# A nanobody on the helical face of a RelE/ParE family toxin

The nanobody covers a mostly helical surface on its target, a RelE/ParE family toxin from a type II toxin-antitoxin system. Arginine, lysine and leucine side chains lie at one end, small residues and a methionine run along the middle, and a loop brings aromatic rings to the other end.

Target sequence: MHDVVYFRRPDSGVMPGRDYLKTLPTKVRATMVACLMAVAEAPPKRFAGGGYWEAMHGEMTGWFEVRVDGKDRMHHRLFCRLDYEAKGHDKPLLVVIAGMSKPFRTRFATSDYASVRELGEEYYAQNPRSIG

Starting nanobody: QVQLVESGGGLVQAGGSLRLSCAASGSDFIIVVAGWYRQAPGKQREVVATSGYGGITDYADSVKGRFTISRDNDKNTVDLQMNNLKPEDTADYYCRAHVLTPDLDLDDYWGQGTQVTVSS

A model of the two together, with the target as the first chain:
């Protein structure tokens, strides 16, 4: 069982993943949060239906994403890490790092993914972790 | 605060049908996961049906094919259609919801319950 947490940038106090969730349409936000709850409680086989939670590959190896497509014709993505080494936590963490949306039939730029990875590096740069 | 109020319970003959309804009221919340639970006298409370993310539903084996859970997120209701009722379905039925506040806090609420009695 994991605890769901949000990365908080140490210098600014900004929580990119949490702030992103607050921008989403109501149904999309609820679906993403429900998926995070399910992942945290029941490992991947329990909710392998529908593709809402996926391991990422390539330059994003080690990352996970919550995938929700809305009636707004947008792909919504929440980028997460699983952290087993966070000091001061008895349970492993499901860490929400960032999120972004794109119109159907488009791709995120390579620089978009690089920005997500930079936020991830910032999260791992300190222990105890910076969490909001 | 959020309040869950169940309705639709009562006495019904075996083979009959009932529809339970759970209305969630309060300020500024979203139902994320909701479900129906039941507790028969002398037994532990058990899950009957859940409605989760992506519209995924899950049912106890004993009610599959007979019960249908549905949600109306605009009205904040969670209904349980119970068909082909059996005496073994006699229990207090409880609504449960996990709700999301604007601050992204997850709160867990239970209703007070509604009694269902199925006579043979």

All structures and effects described here come from computation, not from experiment. Numbering is sequential along each chain and follows no antibody scheme.

At the start, the binder's CDR1 residues I30, V32 and V33 lie along the target helix from T26 to M37. In CDR2, Y53 sits between that helix and the aromatic loop, while CDR3 stretches from target M37 to R18. Each trial is made on the best design so far, the baseline, and compared with it.

## CDR3 and the CDR2 tyrosine

Trial 1 pairs H98Y with L104I in CDR3, and the predicted effect is negative. In the baseline, H98 rests on target M37, and L104 lies among target R18, L21, K22 and R29. The variant cannot be placed reliably, so there are no new contacts to show which swap is responsible.

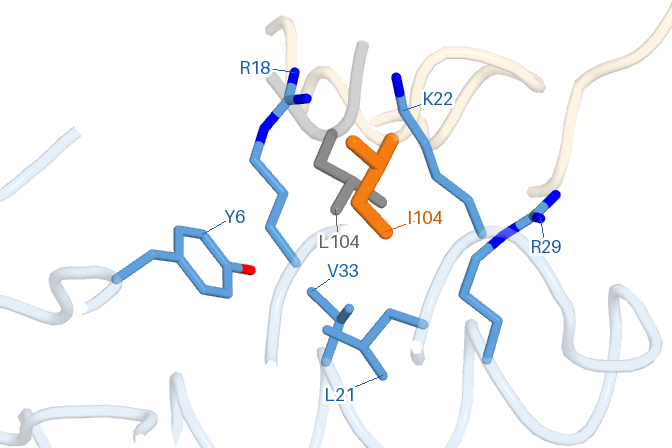
L104I among target R18, L21, K22 and R29, with the old side chain gray, the new one orange and target residues blue. Only one of the repeated predictions is pictured each time, with dashes for its possible hydrogen bonds; the text goes by what most predictions agree on, which may be fewer bonds.

Trial 2, Y53Q in CDR2 with P102F in CDR3, has a strongly negative predicted effect. Y53 had packed against target A34, C35, A38, F47 and Y52, whereas P102 only grazed target K22. No dependable pose emerges. Taking a ring out of a largely nonpolar site is a plausible cost, though losing proline could also alter the loop.

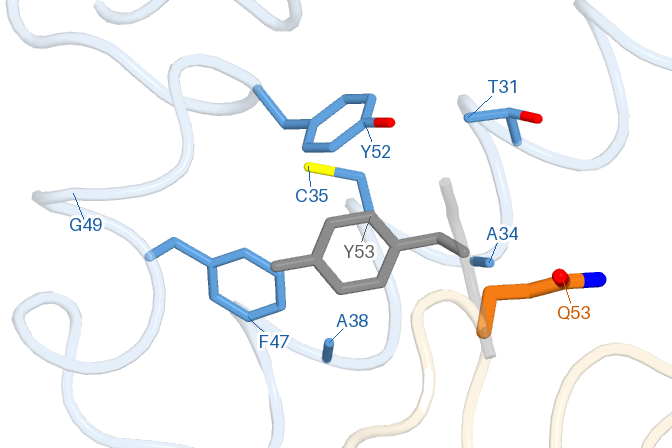
Y53Q beside target A34, C35, A38, F47 and Y52.

Trial 3 makes L104M alone, and the predicted effect is strongly positive. Methionine meets the same target residues as leucine did: R18, L21, K22 and R29. Arginine and lysine have hydrocarbon stems beneath their charges, so this basic patch can hold a nonpolar side chain. The contacts do not explain the gain, but a flexible, unbranched chain may settle between those stems more easily. M104 enters the baseline.

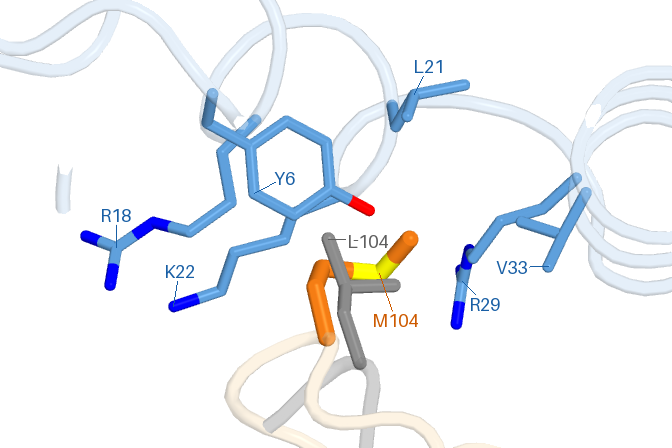
L104M surrounded by target R18, L21, K22 and R29.

In trial 4, Y53F and M104F together have a strongly negative predicted effect. In this baseline's model, Y53 leans only on target T31, while M104 occupies the basic patch. The variant's placement is uncertain. A rigid ring may fit poorly where methionine could bend, but the two swaps are not separated here.

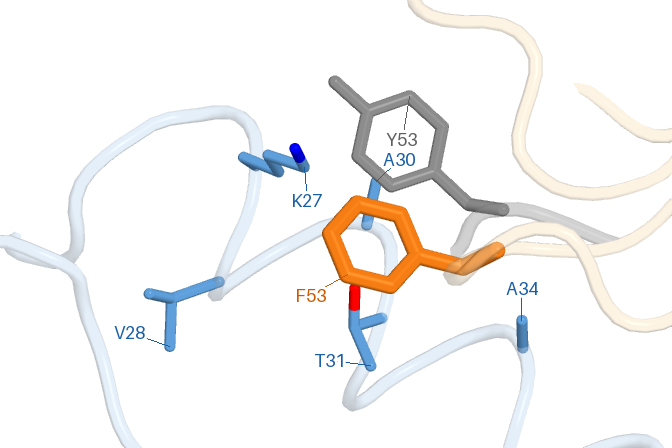
Y53F laid onto the earlier design's pose, near target K27, A30, T31 and A34.

Trial 5 combines H98Y and D103E, with a positive predicted effect. Tyrosine stays on target M37, as histidine did, and glutamate, like aspartate, only brushes target R18. A larger ring could cover the methionine better, and a longer acidic chain could suit the basic surroundings, but neither swap can be credited alone. Both are carried forward, and in the new baseline Y53 contacts target T31, A34, C35, A38, F47 and Y52.

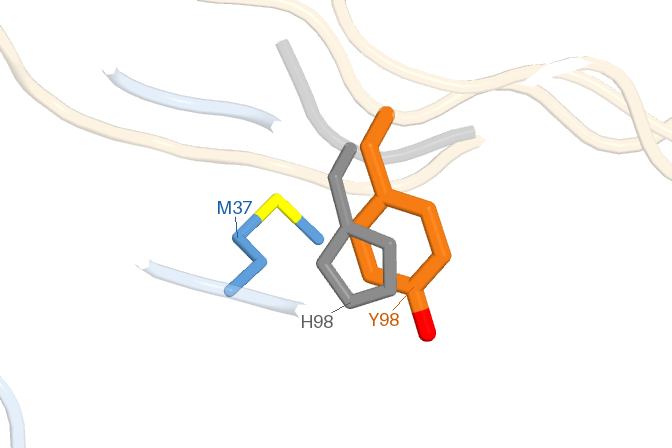
H98Y next to target M37.

## The central helix and its flanks

For trial 6, V33F in CDR1 with Y53N, the predicted effect is negative. Binder position 33 keeps target A34 and M37 and adds A38, but N53 gives up the tyrosine's whole site and rests on target A30. The pose shifts: binder I30 leaves target T26 and R29, and the binder's framework Y37 forms a hydrogen bond to target E41. The new contacts apparently do not repay those lost.

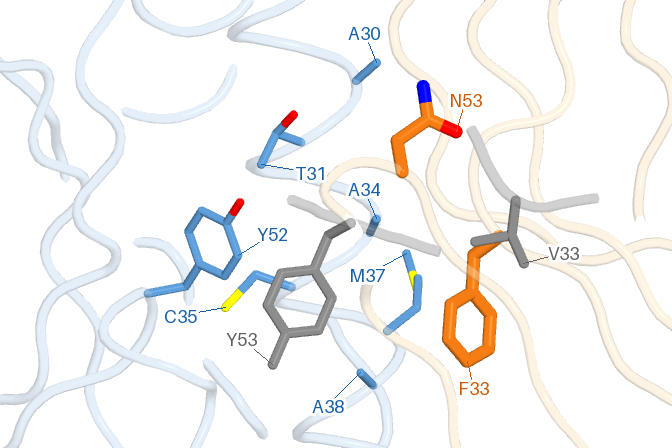
Y53N and V33F with target A30, A34, M37, A38 and Y52.

Trial 7 brings I30L and Y53F, and the predicted effect is strongly negative. Binder position 30 keeps target T26 but trades R29 for A30, and binder V32 moves from target A34 to A30. F53 retains the tyrosine's neighbours. CDR1 may sit less well on the helix, although these modest changes hardly explain so large a loss.

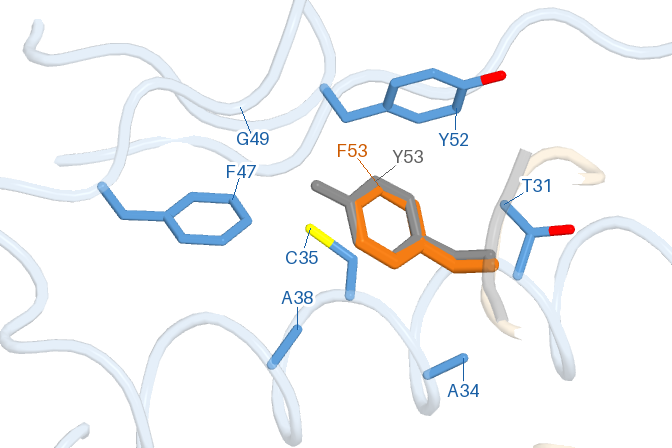
Y53F against target T31, A34, C35, A38, F47 and Y52.

The single CDR3 swap of trial 8, L106W, has a strongly negative predicted effect. Leucine lay against target M37, and with tryptophan the model finds no convincing arrangement. Binder V33 and Y98 also contact that methionine, so there may be too little room for an indole ring.

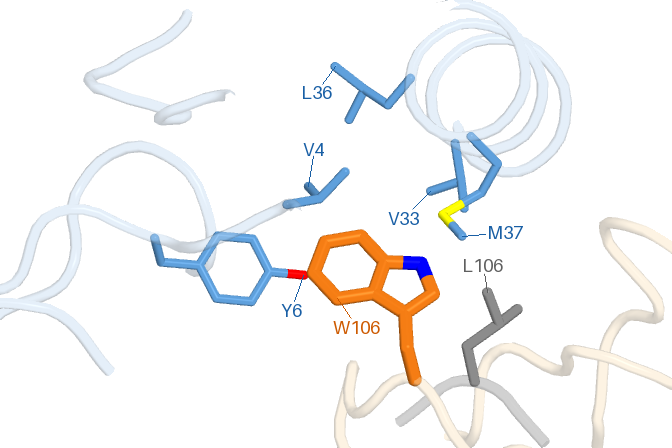
L106W near target V4, Y6, V33, L36 and M37.

Trial 9 tests Y53F by itself, and the predicted effect is negative. The ring still meets target A34, C35, A38, F47 and Y52, but the contact with T31 goes. Only the hydroxyl has been removed, so it appears to contribute, perhaps by suiting a partly polar rim of the site. The baseline shows no hydrogen bond from it to the target that would explain the preference.

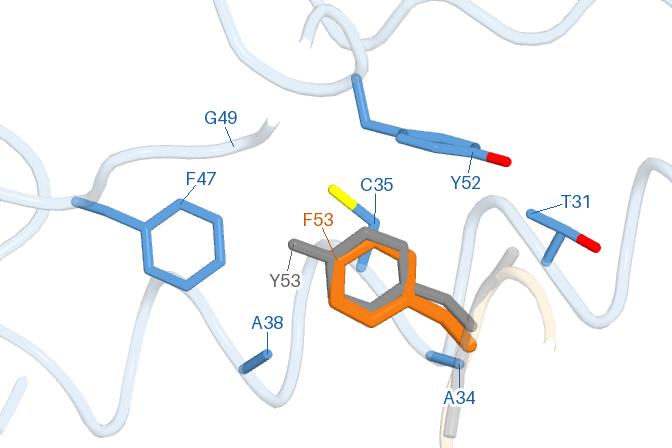
Y53F between target T31, A34, C35 and A38 and the loop residues F47 and Y52.

With G54I in CDR2, trial 10 gives a negative predicted effect. Glycine made only glancing contact with target T31 and Y52, and isoleucine now packs against T31. Next door, however, binder Y53 leaves target A34, C35 and A38 for K27 and A30. The added bulk, or the loss of glycine's backbone freedom, seems to unseat the tyrosine.

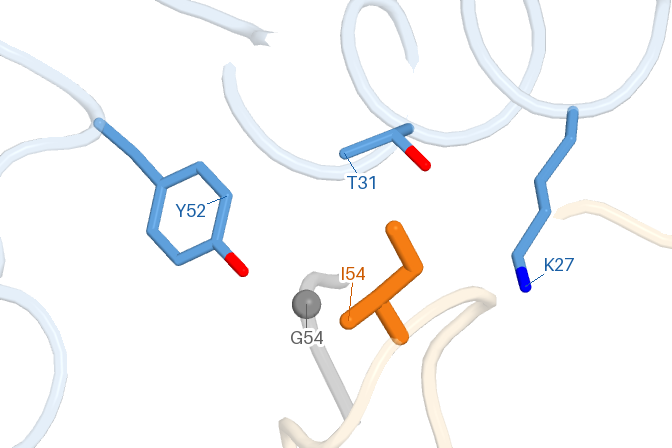
G54I beside target K27, T31 and Y52.

Trial 11 introduces V33F and L100Y, and their predicted effect is strongly negative. Binder V33 had covered target A34 and M37, while L100 in CDR3 lay on target R29 and V33. The variant has no trustworthy pose. Rings may be too large for this close approach to the helix, though either swap could dominate.

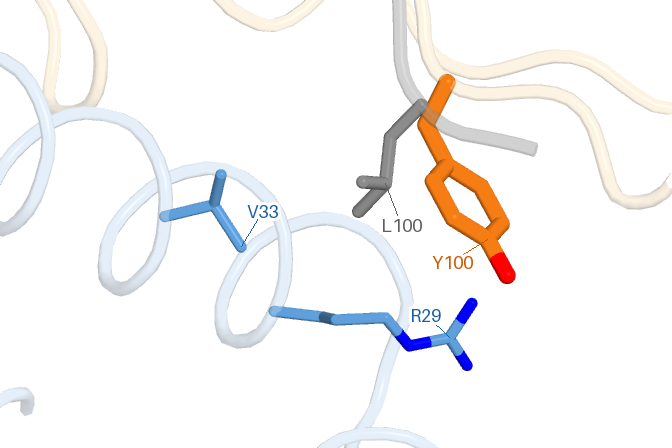
L100Y laid onto the earlier design's pose, beside target R29 and V33.

Trial 12 is V32N in CDR1, and the predicted effect is strongly negative. Asparagine keeps valine's contacts with target V33 and A34 and adds hydrogen bonds to the backbone of target A30 and A34. Meanwhile binder I30 loses target R29, Y53 slides from target A34 and C35 to K27 and A30, and binder I56 picks up C35. Burying an amide costs its interactions with water, and the new bonds probably fail to offset that and the displaced tyrosine.

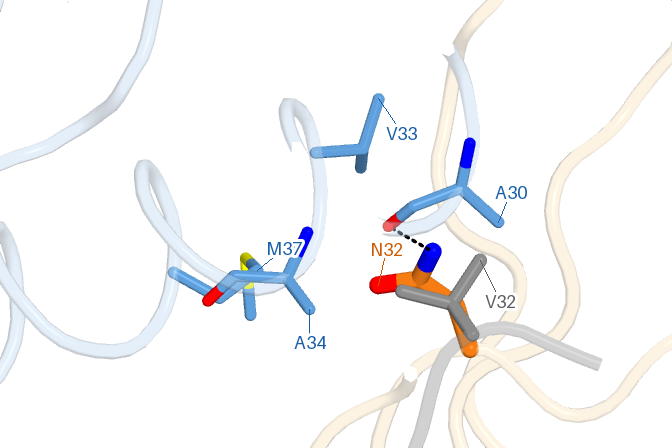
V32N facing target A30, V33, A34 and M37.

Y53F and L106I make up trial 13, whose predicted effect is negative. F53 keeps the tyrosine's partners, and I106 adds target V33 to leucine's contact with M37. In CDR1, I30 loses target R29 and V32 exchanges target A34 for A30. Since Y53F was unfavorable alone, this says little about isoleucine beyond its failure to rescue the pair.

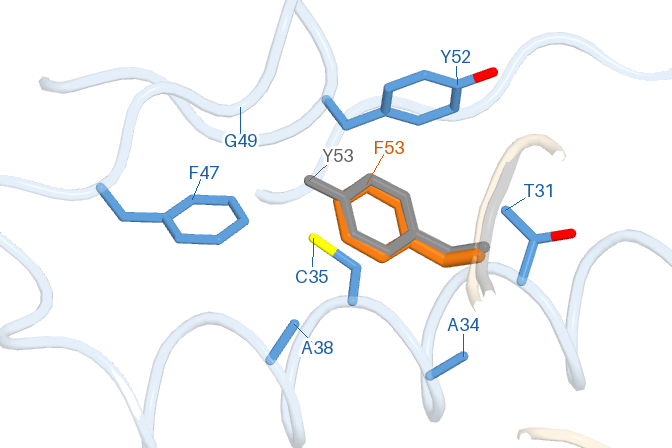
Y53F with target T31, A34, C35, A38, F47 and Y52 around it.

## The basic patch

Trial 14 joins Y53F to M104V, with a strongly negative predicted effect. The baseline has Y53 against the target's helix and aromatic loop and M104 in the basic patch, but the variant cannot be positioned with confidence. The loss exceeds that from Y53F alone, suggesting that short, branched valine cannot stand in for methionine.

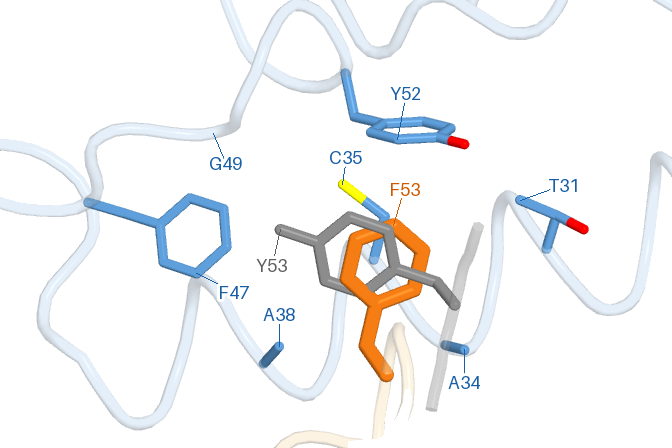
Y53F near target A34, C35, A38, F47 and Y52.

Trial 15 restores the original leucine through M104L, and the predicted effect is strongly negative. Methionine's packing against target R18, L21, K22 and R29 gives way to an uncertain pose. This mirrors trial 3, now with Y98 and E103 present. The two side chains are similar in size and both nonpolar, so shape and flexibility are the likely distinction.

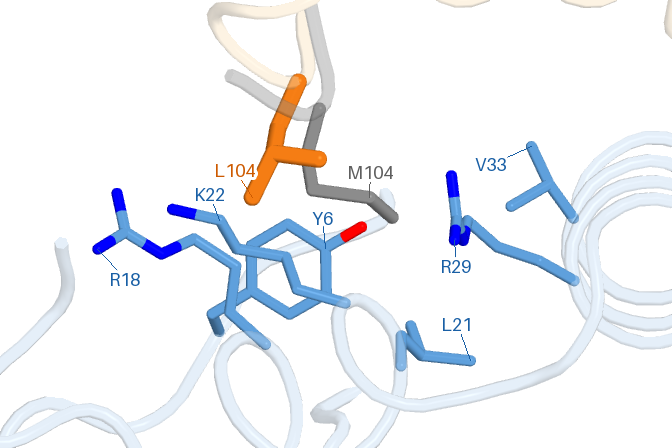
M104L laid onto the earlier design's pose, among target R18, L21, K22 and R29.

## CDR1 and CDR2 along the helix and loop

In trial 16, V32I has a negative predicted effect. Isoleucine keeps target V33 and A34 and reaches A30 and M37 as well, and binder M104 gains target Y6. However, binder V33 loses target A34, and Y53 loses target T31. The extra carbon may hold its neighbours off the helix, so touching more of the target need not mean fitting it better.

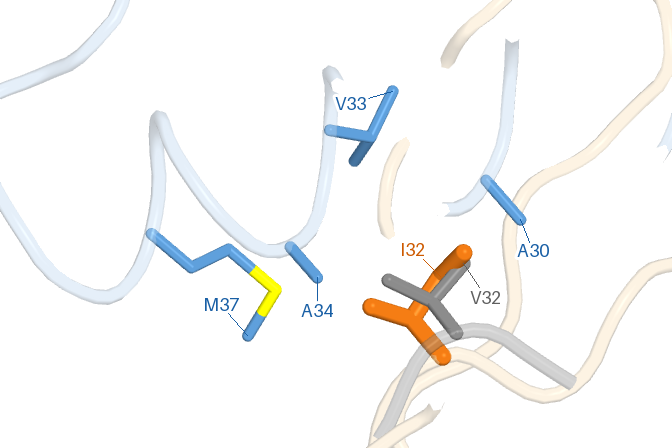
V32I over target A30, V33, A34 and M37.

Trial 17 shortens two binder side chains with V33A and Y53T, and the predicted effect is strongly negative. Valine had covered target A34 and M37, and tyrosine had bridged the helix to target F47 and Y52. No reliable structure shows what replaces them, but the smaller residues presumably leave nonpolar surface uncovered.

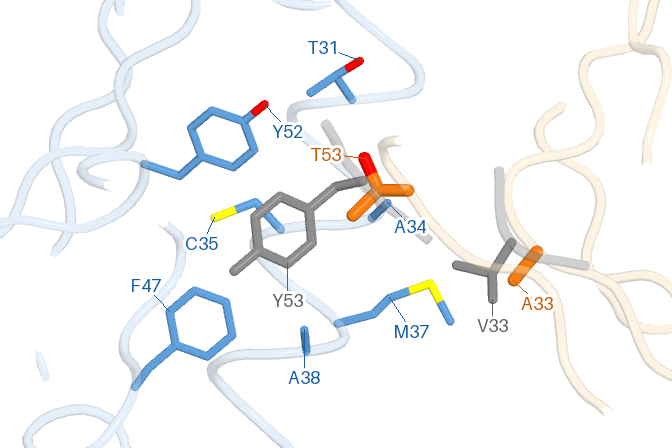
Y53T and V33A with target A34, C35, M37, A38, F47 and Y52.

Trial 18 couples I30V in CDR1 with I56R in CDR2, and the predicted effect is positive. V30 keeps target T26 and exchanges R29 for A30. I56 had no consistent contact, whereas R56 skims the target loop at A48, G49 and G50. Binder V32 gains target A30 and L106 gains target V33, while Y53 lets go of target T31. The smaller valine may let CDR1 settle, or arginine may suit an exposed edge better than isoleucine. Their shares are unresolved, and both are kept.

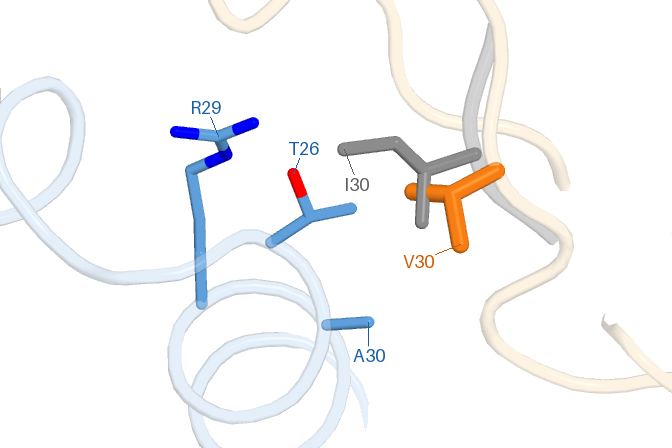
I30V beside target T26, R29 and A30.

## The whole interface

The best design overall comes from trial 18 and carries I30V, I56R, H98Y, D103E and L104M. Relative to the start, the predicted effect is strongly positive, and the interface is modelled with confidence.

Final nanobody: QVQLVESGGGLVQAGGSLRLSCAASGSDFVIVVAGWYRQAPGKQREVVATSGYGGRTDYADSVKGRFTISRDNDKNTVDLQMNNLKPEDTADYYCRAYVLTPEMDLDDYWGQGTQVTVSS

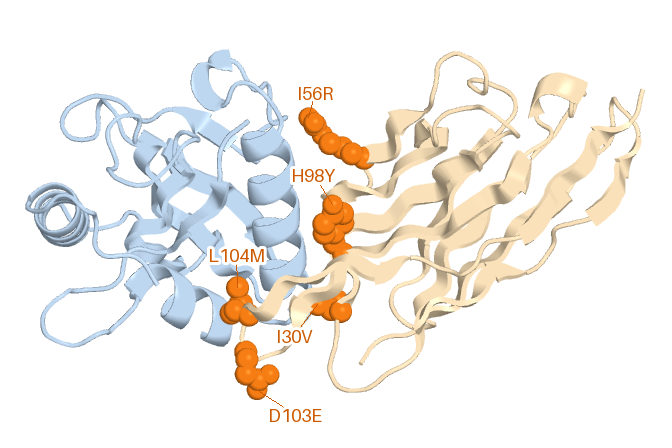
The final complex, with the target pale blue, the binder pale orange and side chains that differ from the start as orange spheres.

The predictions favor a binder with a close, largely nonpolar fit along the helix and an anchor at each end. One anchor is methionine at binder position 104, among target R18, L21, K22 and R29. The other is tyrosine at 53, against target A34, C35, A38, F47 and Y52, with glycine beside it at 54. Single swaps support all three choices, and even leucine at 104 or phenylalanine at 53 falls short.

Between the anchors, the predictions favor modest aliphatic side chains on the binder: valines at 30, 32 and 33, and leucines at 100 and 106. Binder Y98 lies on target M37, E103 makes a backbone hydrogen bond with target R18, and R56 sits at the loop edge, though these three and V30 were favored only as members of pairs. The changes to avoid are extra bulk at 32, 54 or 106, a polar amide at 32, and swaps that gain a local contact while drawing Y53 out of its site.